The target is the small ribosomal subunit protein bS20 from Chloroflexota. The site is a mostly helical surface that mixes nonpolar, polar and charged side chains, and the binder is a nanobody of 121 residues.

Target sequence: MRKEGSLPKTKSVHGAARSAEKKRMRNRSVRSAIKTYITKTDNLIGAKEWGLAQETALATVSRIDRAVSKGIIHRNKAARLKSQLMKKLNQALPERSGG

Starting nanobody: QVQLVESGGGLVQAGGSLRLSCAASGFTFSDNSMYWYRQAPGKEREWVAAINSDGSITRYADSVKGRFTISRDNAKNTVYLQMNSLKPEDTAVYYCNVLIFDSRGSLTRYWGQGTQVTVSA

Folding the sequences together gives this model.
């Protein structure tokens, strides 16, 4: 009966380890959802659905901002993602609107 | 349950101003972008303005740029539309709405009941 069925990862010694793992999985899911929203915005731009593209872009920006406030993504990465998203949207609209 | 209640509509002469309000409940208001739409008689509902969750980004339809201002007060769960220099063609039912994403990327749009704005010549 010596050491044959030992499971080293059993019962997570502390709830902290399990809580940390749930947090990592949730954070990965949030980052994946942000990529999905960016792709949906890009597809709407390509389909020339300008109203929906603008709506989805702002919804995506709001999701990115929430991810920053929860520490899921770094503010520098968030600023780059938002800037790139809004730039693509603005390039797809009339090239110049004021001038 | 998501509820959106618009108010502030009415009859106003051309050149006048109105401020619409939309009180929101049943979701985390400060996490979500908010939108105004309008529908004139015999026309399709059209987008008017959008504001992101913290108010740092606003967008407008070309027909209202420079005349309308969207804003929000997250402490009061309320989004506003300040309408200045109103024209008869702004006559419509104004709706606020929200798009709520779940974790799988599905969208659900929720509408208010609308508030009538009538602009007389």
């Amino acid at each position: 009966m010596r050491k044959e069925g030992s499971l080293p990862k059993t019962k997570s010694v502390h709830g902290a380890a399990r809580s940390a793992e749930k947090k990592r999985m949730r954070n990965r899911s949030v980052r994946s959802a942000i990529k999905t929203y960016i792709t949906k915005t890009d597809n709407l731009i390509g389909a020339k659905e300008w109203g929906l593209a603008q709506e989805t872009a702002l919804a995506t920006v709001s999701r990115i901002d929430r991810a920053v406030s929860k520490g899921i993504i770094h503010r520098n990465k968030a600023a780059r993602l938002k800037s790139q998203l809004m730039k693509k949207l603005n390039q797809a609209l009339p090239e110049r609107s004021g001038g | 349950q998501v509820q959106l209640v618009e108010s502030g509509g009415g009859l106003v002469q051309a050149g006048g101003s109105l401020r619409l309000s939309c009180a929101a409940s049943g979701f985390t208001f400060s996490d979500n972008s908010m939108y105004w739409y309008r529908q004139a008689p015999g026309k399709e509902r059209e987008w008017v303005a959008a504001i992101n969750s913290d108010g740092s980004i606003t967008r407008y339809a070309d027909s209202v740029k420079g005349r309308f201002t969207i804003s929000r007060d997250n402490a009061k769960n309320t989004v506003y539309l300040q309408m200045n220099s109103l024209k008869p063609e702004d006559t419509a039912v104004y709706y606020c709405n929200v798009l709520i994403f779940d974790s799988r990327g599905s969208l659900t749009r929720y509408w208010g009941q609308g508030t009538q704005v009538t602009v007389s010549a």

Numbering is sequential along each chain, not by an antibody scheme. All structures and binding changes here are computed predictions, not measurements.

Step 1 is D54->E + L99->F + S103->K. Binder D54 sits near the like-charged target D65, L99 packs on target E55, and S103 has no steady contact. The variant's predicted grip is far looser than before. No reliable pose emerges; phenylalanine may be too bulky at 99, though any of the edits could be responsible.

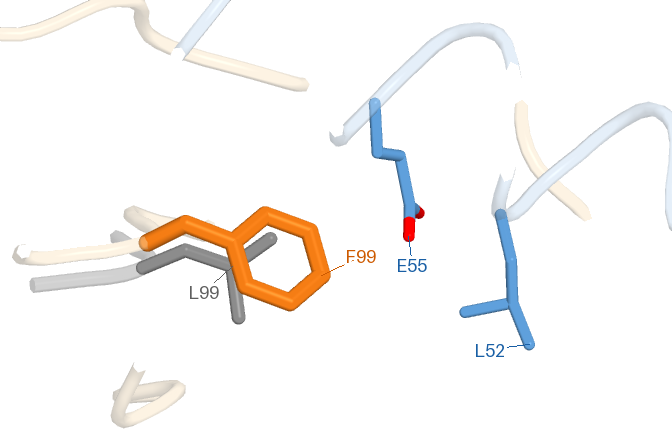
L99->F beside target L52 and E55, with the old side chain gray, the new one orange and target residues blue. Dashes in these pictures mark polar contacts in a single prediction; the text follows the consensus of the predictions, so the two can differ.

Step 2 is I51->V + S53->T, in CDR2. I51 grazes target L58, and the backbone of S53 hydrogen-bonds to target S62. Following these edits, the modelled complex is about equally stable, and the starting design stays. V51 still grazes L58, T53 packs on S62 in place of the hydrogen bond, and binder D54 is no longer close to target D65. These conservative swaps seem tolerated together.

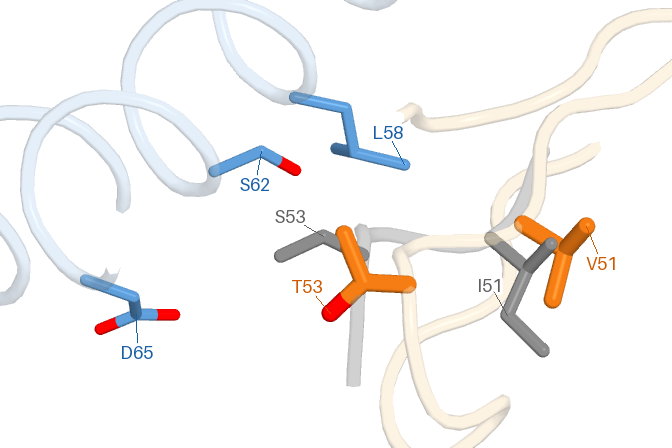
S53->T and I51->V with target L58, S62 and D65.

Step 3 is I57->E + F101->K. I57 packs on target L58 and V61, and F101 on target Y37 and A59. The predicted interaction loses much of its strength against the best design so far. The model finds no trustworthy pose, plausibly because charges are costly to bury against these largely nonpolar patches.

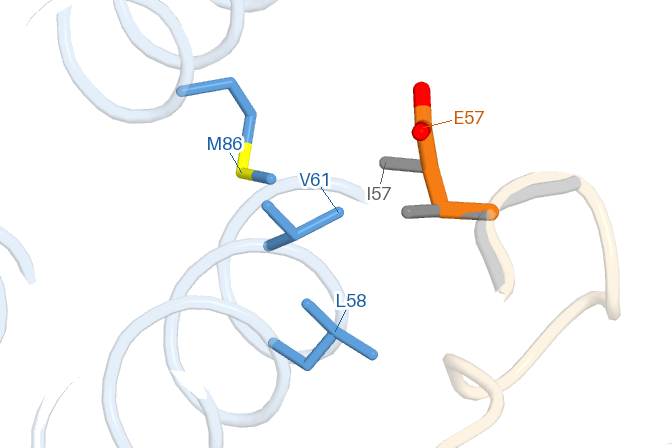
I57->E near target L58, V61 and M86, with the variant laid onto the earlier pose.

Step 4 is S33->N + I57->T. S33 in CDR1 packs on target L58 and hydrogen-bonds to its backbone and to target S62, while I57 covers L58 and V61. The computed grip is much looser, with no dependable pose. Asparagine may crowd the space serine fills, or threonine may offer too little nonpolar surface.

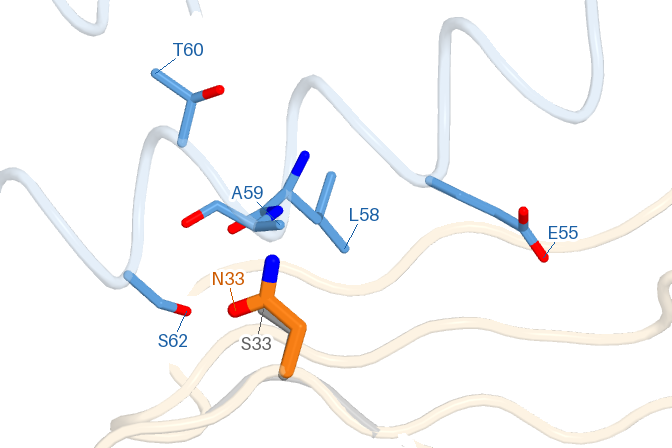
S33->N near target L58, A59 and S62, with the variant laid onto the earlier pose.

Step 5 is Y35->K + S53->T. Y35 packs on target E55 and hydrogen-bonds to its backbone, and S53 bonds to target S62. Following these edits, the predicted complex is far less stable, and its pose is uncertain. Since T53 is tolerated in step 2, lysine is the likelier cause, perhaps too enclosed here to benefit from the nearby glutamate.

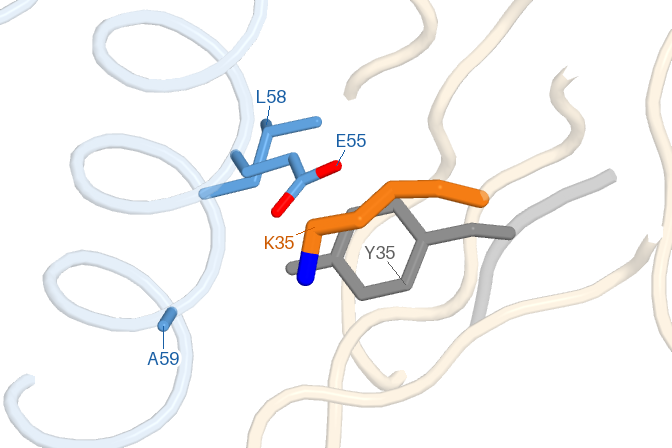
Y35->K with target E55, L58 and A59.

Step 6 is S53->R + R59->I. S53 bonds to target S62, while R59 hydrogen-bonds to target Q54 and N90 and packs on L58 and M86. The modelled interaction is much weaker and has no convincing pose. Isoleucine cannot make arginine's side-chain hydrogen bonds, and arginine may not fit at 53.

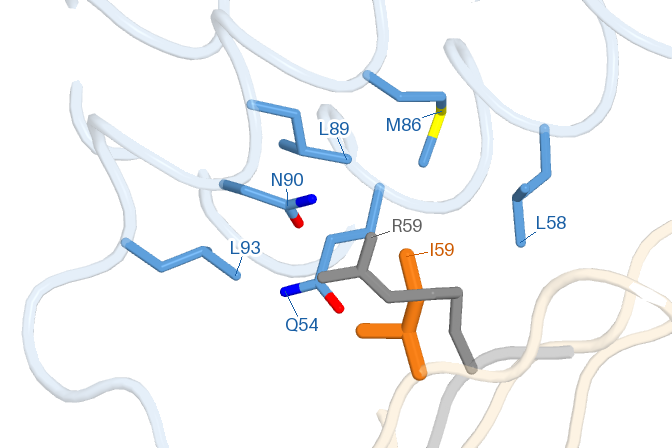
R59->I with target Q54, L58, M86 and N90.

Step 7 is R104->I + G105->I + S106->R, in CDR3. R104 and S106 have no steady contacts, and G105 only brushes target Y37 and K40. The predicted grip is tighter, and this becomes the best design so far. I104 packs on target S29 and V30, I105 packs on T36 and bonds to Y37 through its backbone, and R106 skims Y37. Binder S33 gains a backbone bond to target S62, while F101 leaves target A59. The wider contact along the helix may help, but no edit can be credited alone.

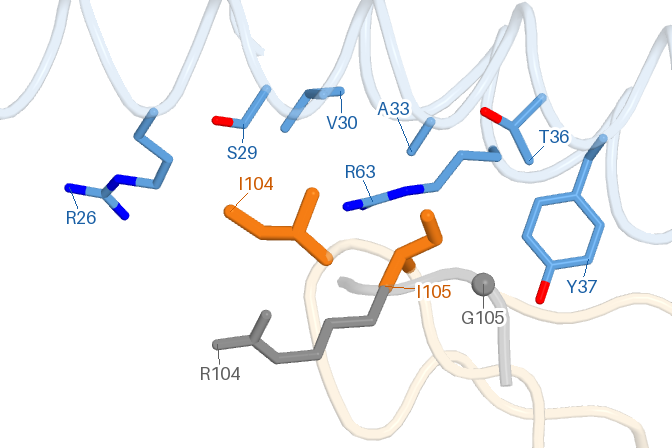
G105->I and R104->I with target S29, V30, T36 and Y37.

Step 8 is I104->F + L107->F. I104 rests on target S29 and V30, and L107 on target Y37 and A59. Following these edits, the computed complex is far less stable. F104 keeps the same partners, F107 keeps Y37 but loses A59, and binder I57 picks up target M86. The rings may fit less well, though these modest contact changes hardly explain so large a drop.

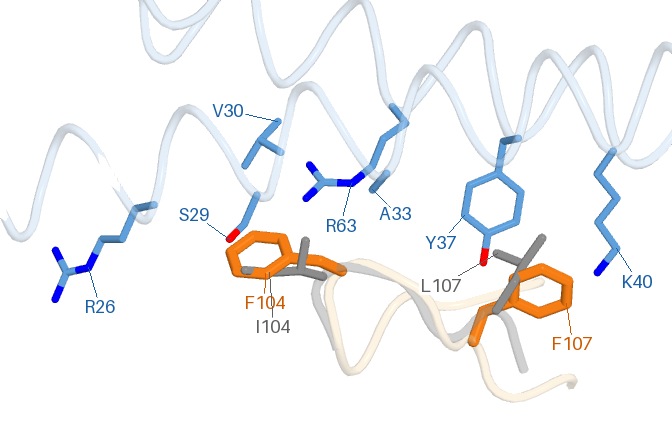
I104->F and L107->F with target S29, V30 and Y37.

Step 9 is F101->R + R109->T. F101 now packs on target Y37 and R63, and R109 forms a salt bridge with target E55. The predicted interaction loses a great deal of strength, and no pose is credible. Threonine cannot keep the salt bridge, and arginine at 101 would probably face repulsion from R63.

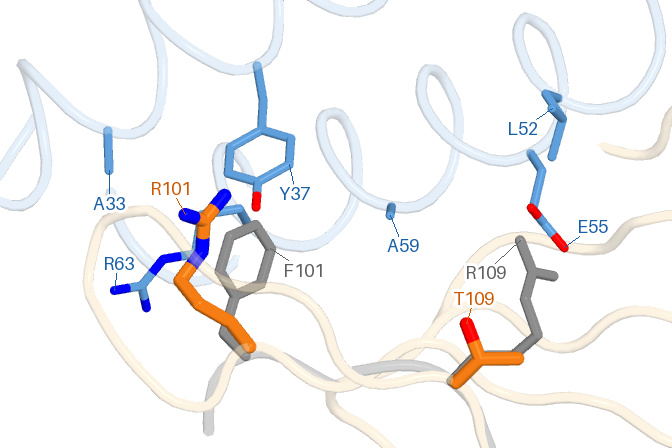
F101->R and R109->T near target Y37, E55 and R63, with the variant laid onto the earlier pose.

Step 10 is I104->R + L107->M, replacing the side chains on target S29 and V30 and on target Y37 and A59. The modelled grip is looser than before. R104 packs on target S29 and A33, and M107 holds Y37 but not A59. Both replacements of L107 lose A59, hinting that leucine's shape suits this spot, though position 104 changes each time too.

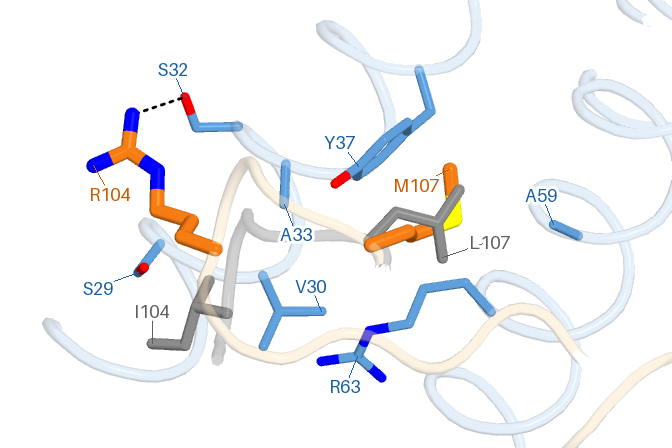
I104->R and L107->M with target S29, A33, Y37 and A59.

Step 11 is Y35->I + I57->L. Y35 packs on target E55 and L58 and bonds to the backbones of E55 and A59, while I57 lies on target L58 and V61. Following these edits, the predicted complex is more stable, and both are carried forward. I35 hardly reaches E55, but L57 adds target M86. Binder W47 now packs on target E55, N52 packs on L58, and S53 gains a hydrogen bond to S62 as S33 loses its backbone one. A smaller, uncharged residue at 35 may let its neighbors settle closer, or leucine may fill its patch better.

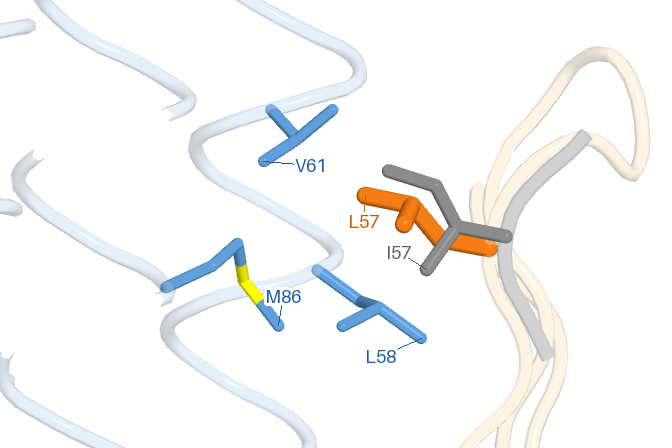
I57->L with target L58, V61 and M86.

Step 12 is D54->N + I105->G. D54 lies near target D65, and I105 packs on target A33 with a backbone bond to Y37. The computed interaction gains strength, making this the best design so far. N54 only grazes D65, and G105 grazes A33 and Y37. Binder L107 packs on target A59, while I104 leaves S29 and V30. Removing charge repulsion may help, as may a more flexible loop; the added packing from step 7 appears dispensable here.

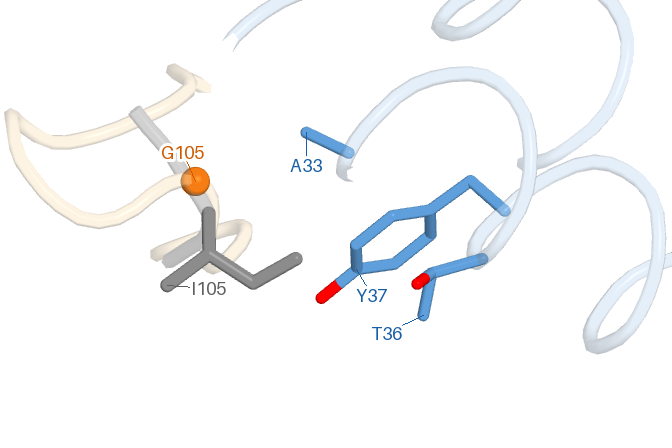
I105->G with target A33, T36 and Y37.

Step 13 is N32->K + R59->K. N32 lightly touches target S62, and R59 packs on target Q54 and L58 and bonds to N90. The predicted grip is far looser. The nanobody adopts a different pose, with K59 on target K48 and W50 and salt-bridged to E49, and K32 brushing N90. Positive charge alone may not replace arginine's reach and hydrogen bonding, although K32 could also drive the shift.

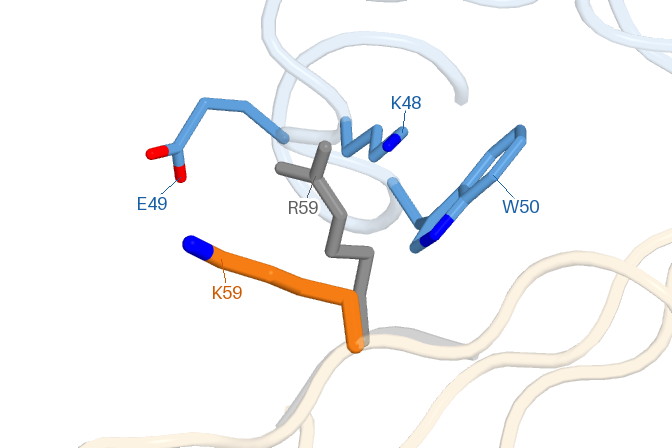
R59->K with target K48, E49 and W50, with the old binder laid onto the new pose.

Step 14 is L57->Y + L99->F. L57 packs on target L58, V61 and M86, and L99 on target E55 and A59. Following these edits, the modelled complex is much less stable and lacks a reliable pose. The rings may overfill both spaces, in keeping with step 1 for position 99.

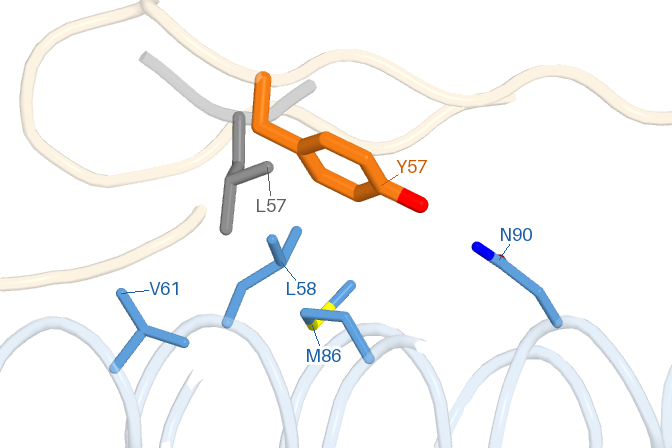
L57->Y with target L58, V61, M86 and N90.

Step 15 is R59->Y + F101->L. R59 spans target Q54, L58 and N90, and F101 packs on target A33, Y37 and R63. The predicted interaction falls far below that of the best design so far, with no settled pose. Tyrosine may miss arginine's hydrogen-bond geometry, and leucine lacks the flat face that phenylalanine offers.

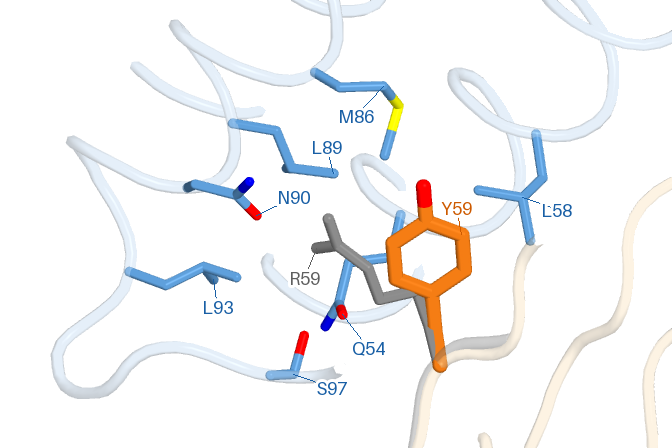
R59->Y near target Q54, L58 and N90, with the variant laid onto the earlier pose.

Step 16 is L57->S + R106->Y. L57 covers target L58, V61 and M86, while R106 just skims target Y37. The computed grip is far looser, and the pose cannot be trusted. Serine probably leaves the nonpolar patch uncovered, though Y106 may contribute.

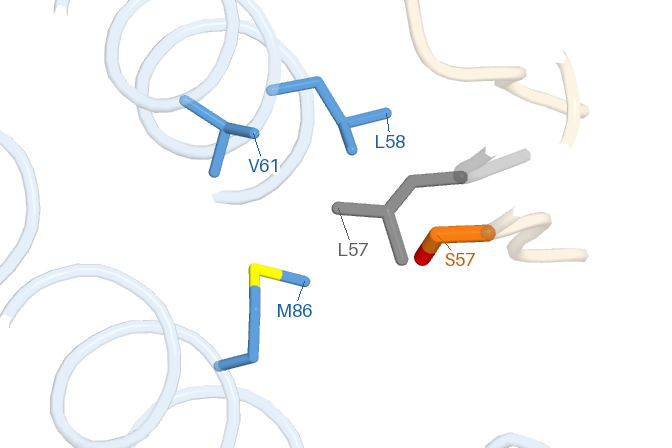
L57->S with target L58, V61 and M86.

The best design overall comes from step 12 and is predicted to bind far better than the start, with a confidently modelled interface. It carries Y35->I + D54->N + I57->L + R104->I + S106->R.

Final nanobody: QVQLVESGGGLVQAGGSLRLSCAASGFTFSDNSMIWYRQAPGKEREWVAAINSNGSLTRYADSVKGRFTISRDNAKNTVYLQMNSLKPEDTAVYYCNVLIFDSIGRLTRYWGQGTQVTVSA

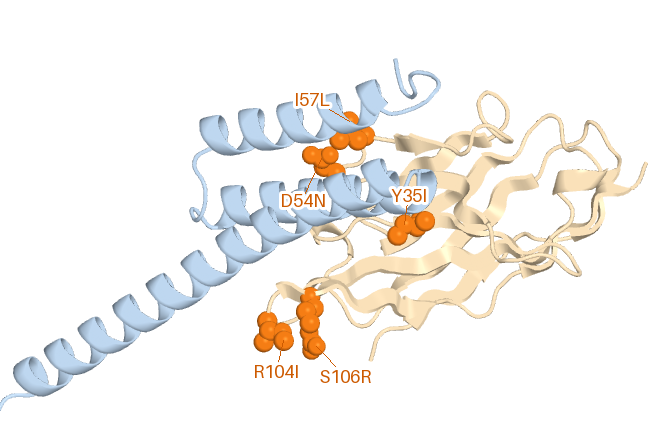
The final complex, with the target pale blue, the binder pale orange and side chains that differ from the start as orange spheres.

For this target, the predictions favor a medium-sized aliphatic side chain at binder 57 against target L58, V61 and M86, with arginine at 59 reaching Q54, L58 and N90. In CDR3 they favor phenylalanine at 101 and leucine at 107 around target Y37, and leucine at 99 on E55 and A59. Target E55 is also held by the binder's R109 salt bridge and its framework residues Y37 and W47. Small polar residues suit binder 33 and 53 near target S62, and the best design has isoleucine at 35 and a neutral residue at 54 beside target D65.

The predictions disfavor charge at binder 35, 57 and 101, small polar residues at 57, rings at 57, 99 and 107, and replacing R59. Every step combines edits, so these preferences are inferences, firmest where several variants agree.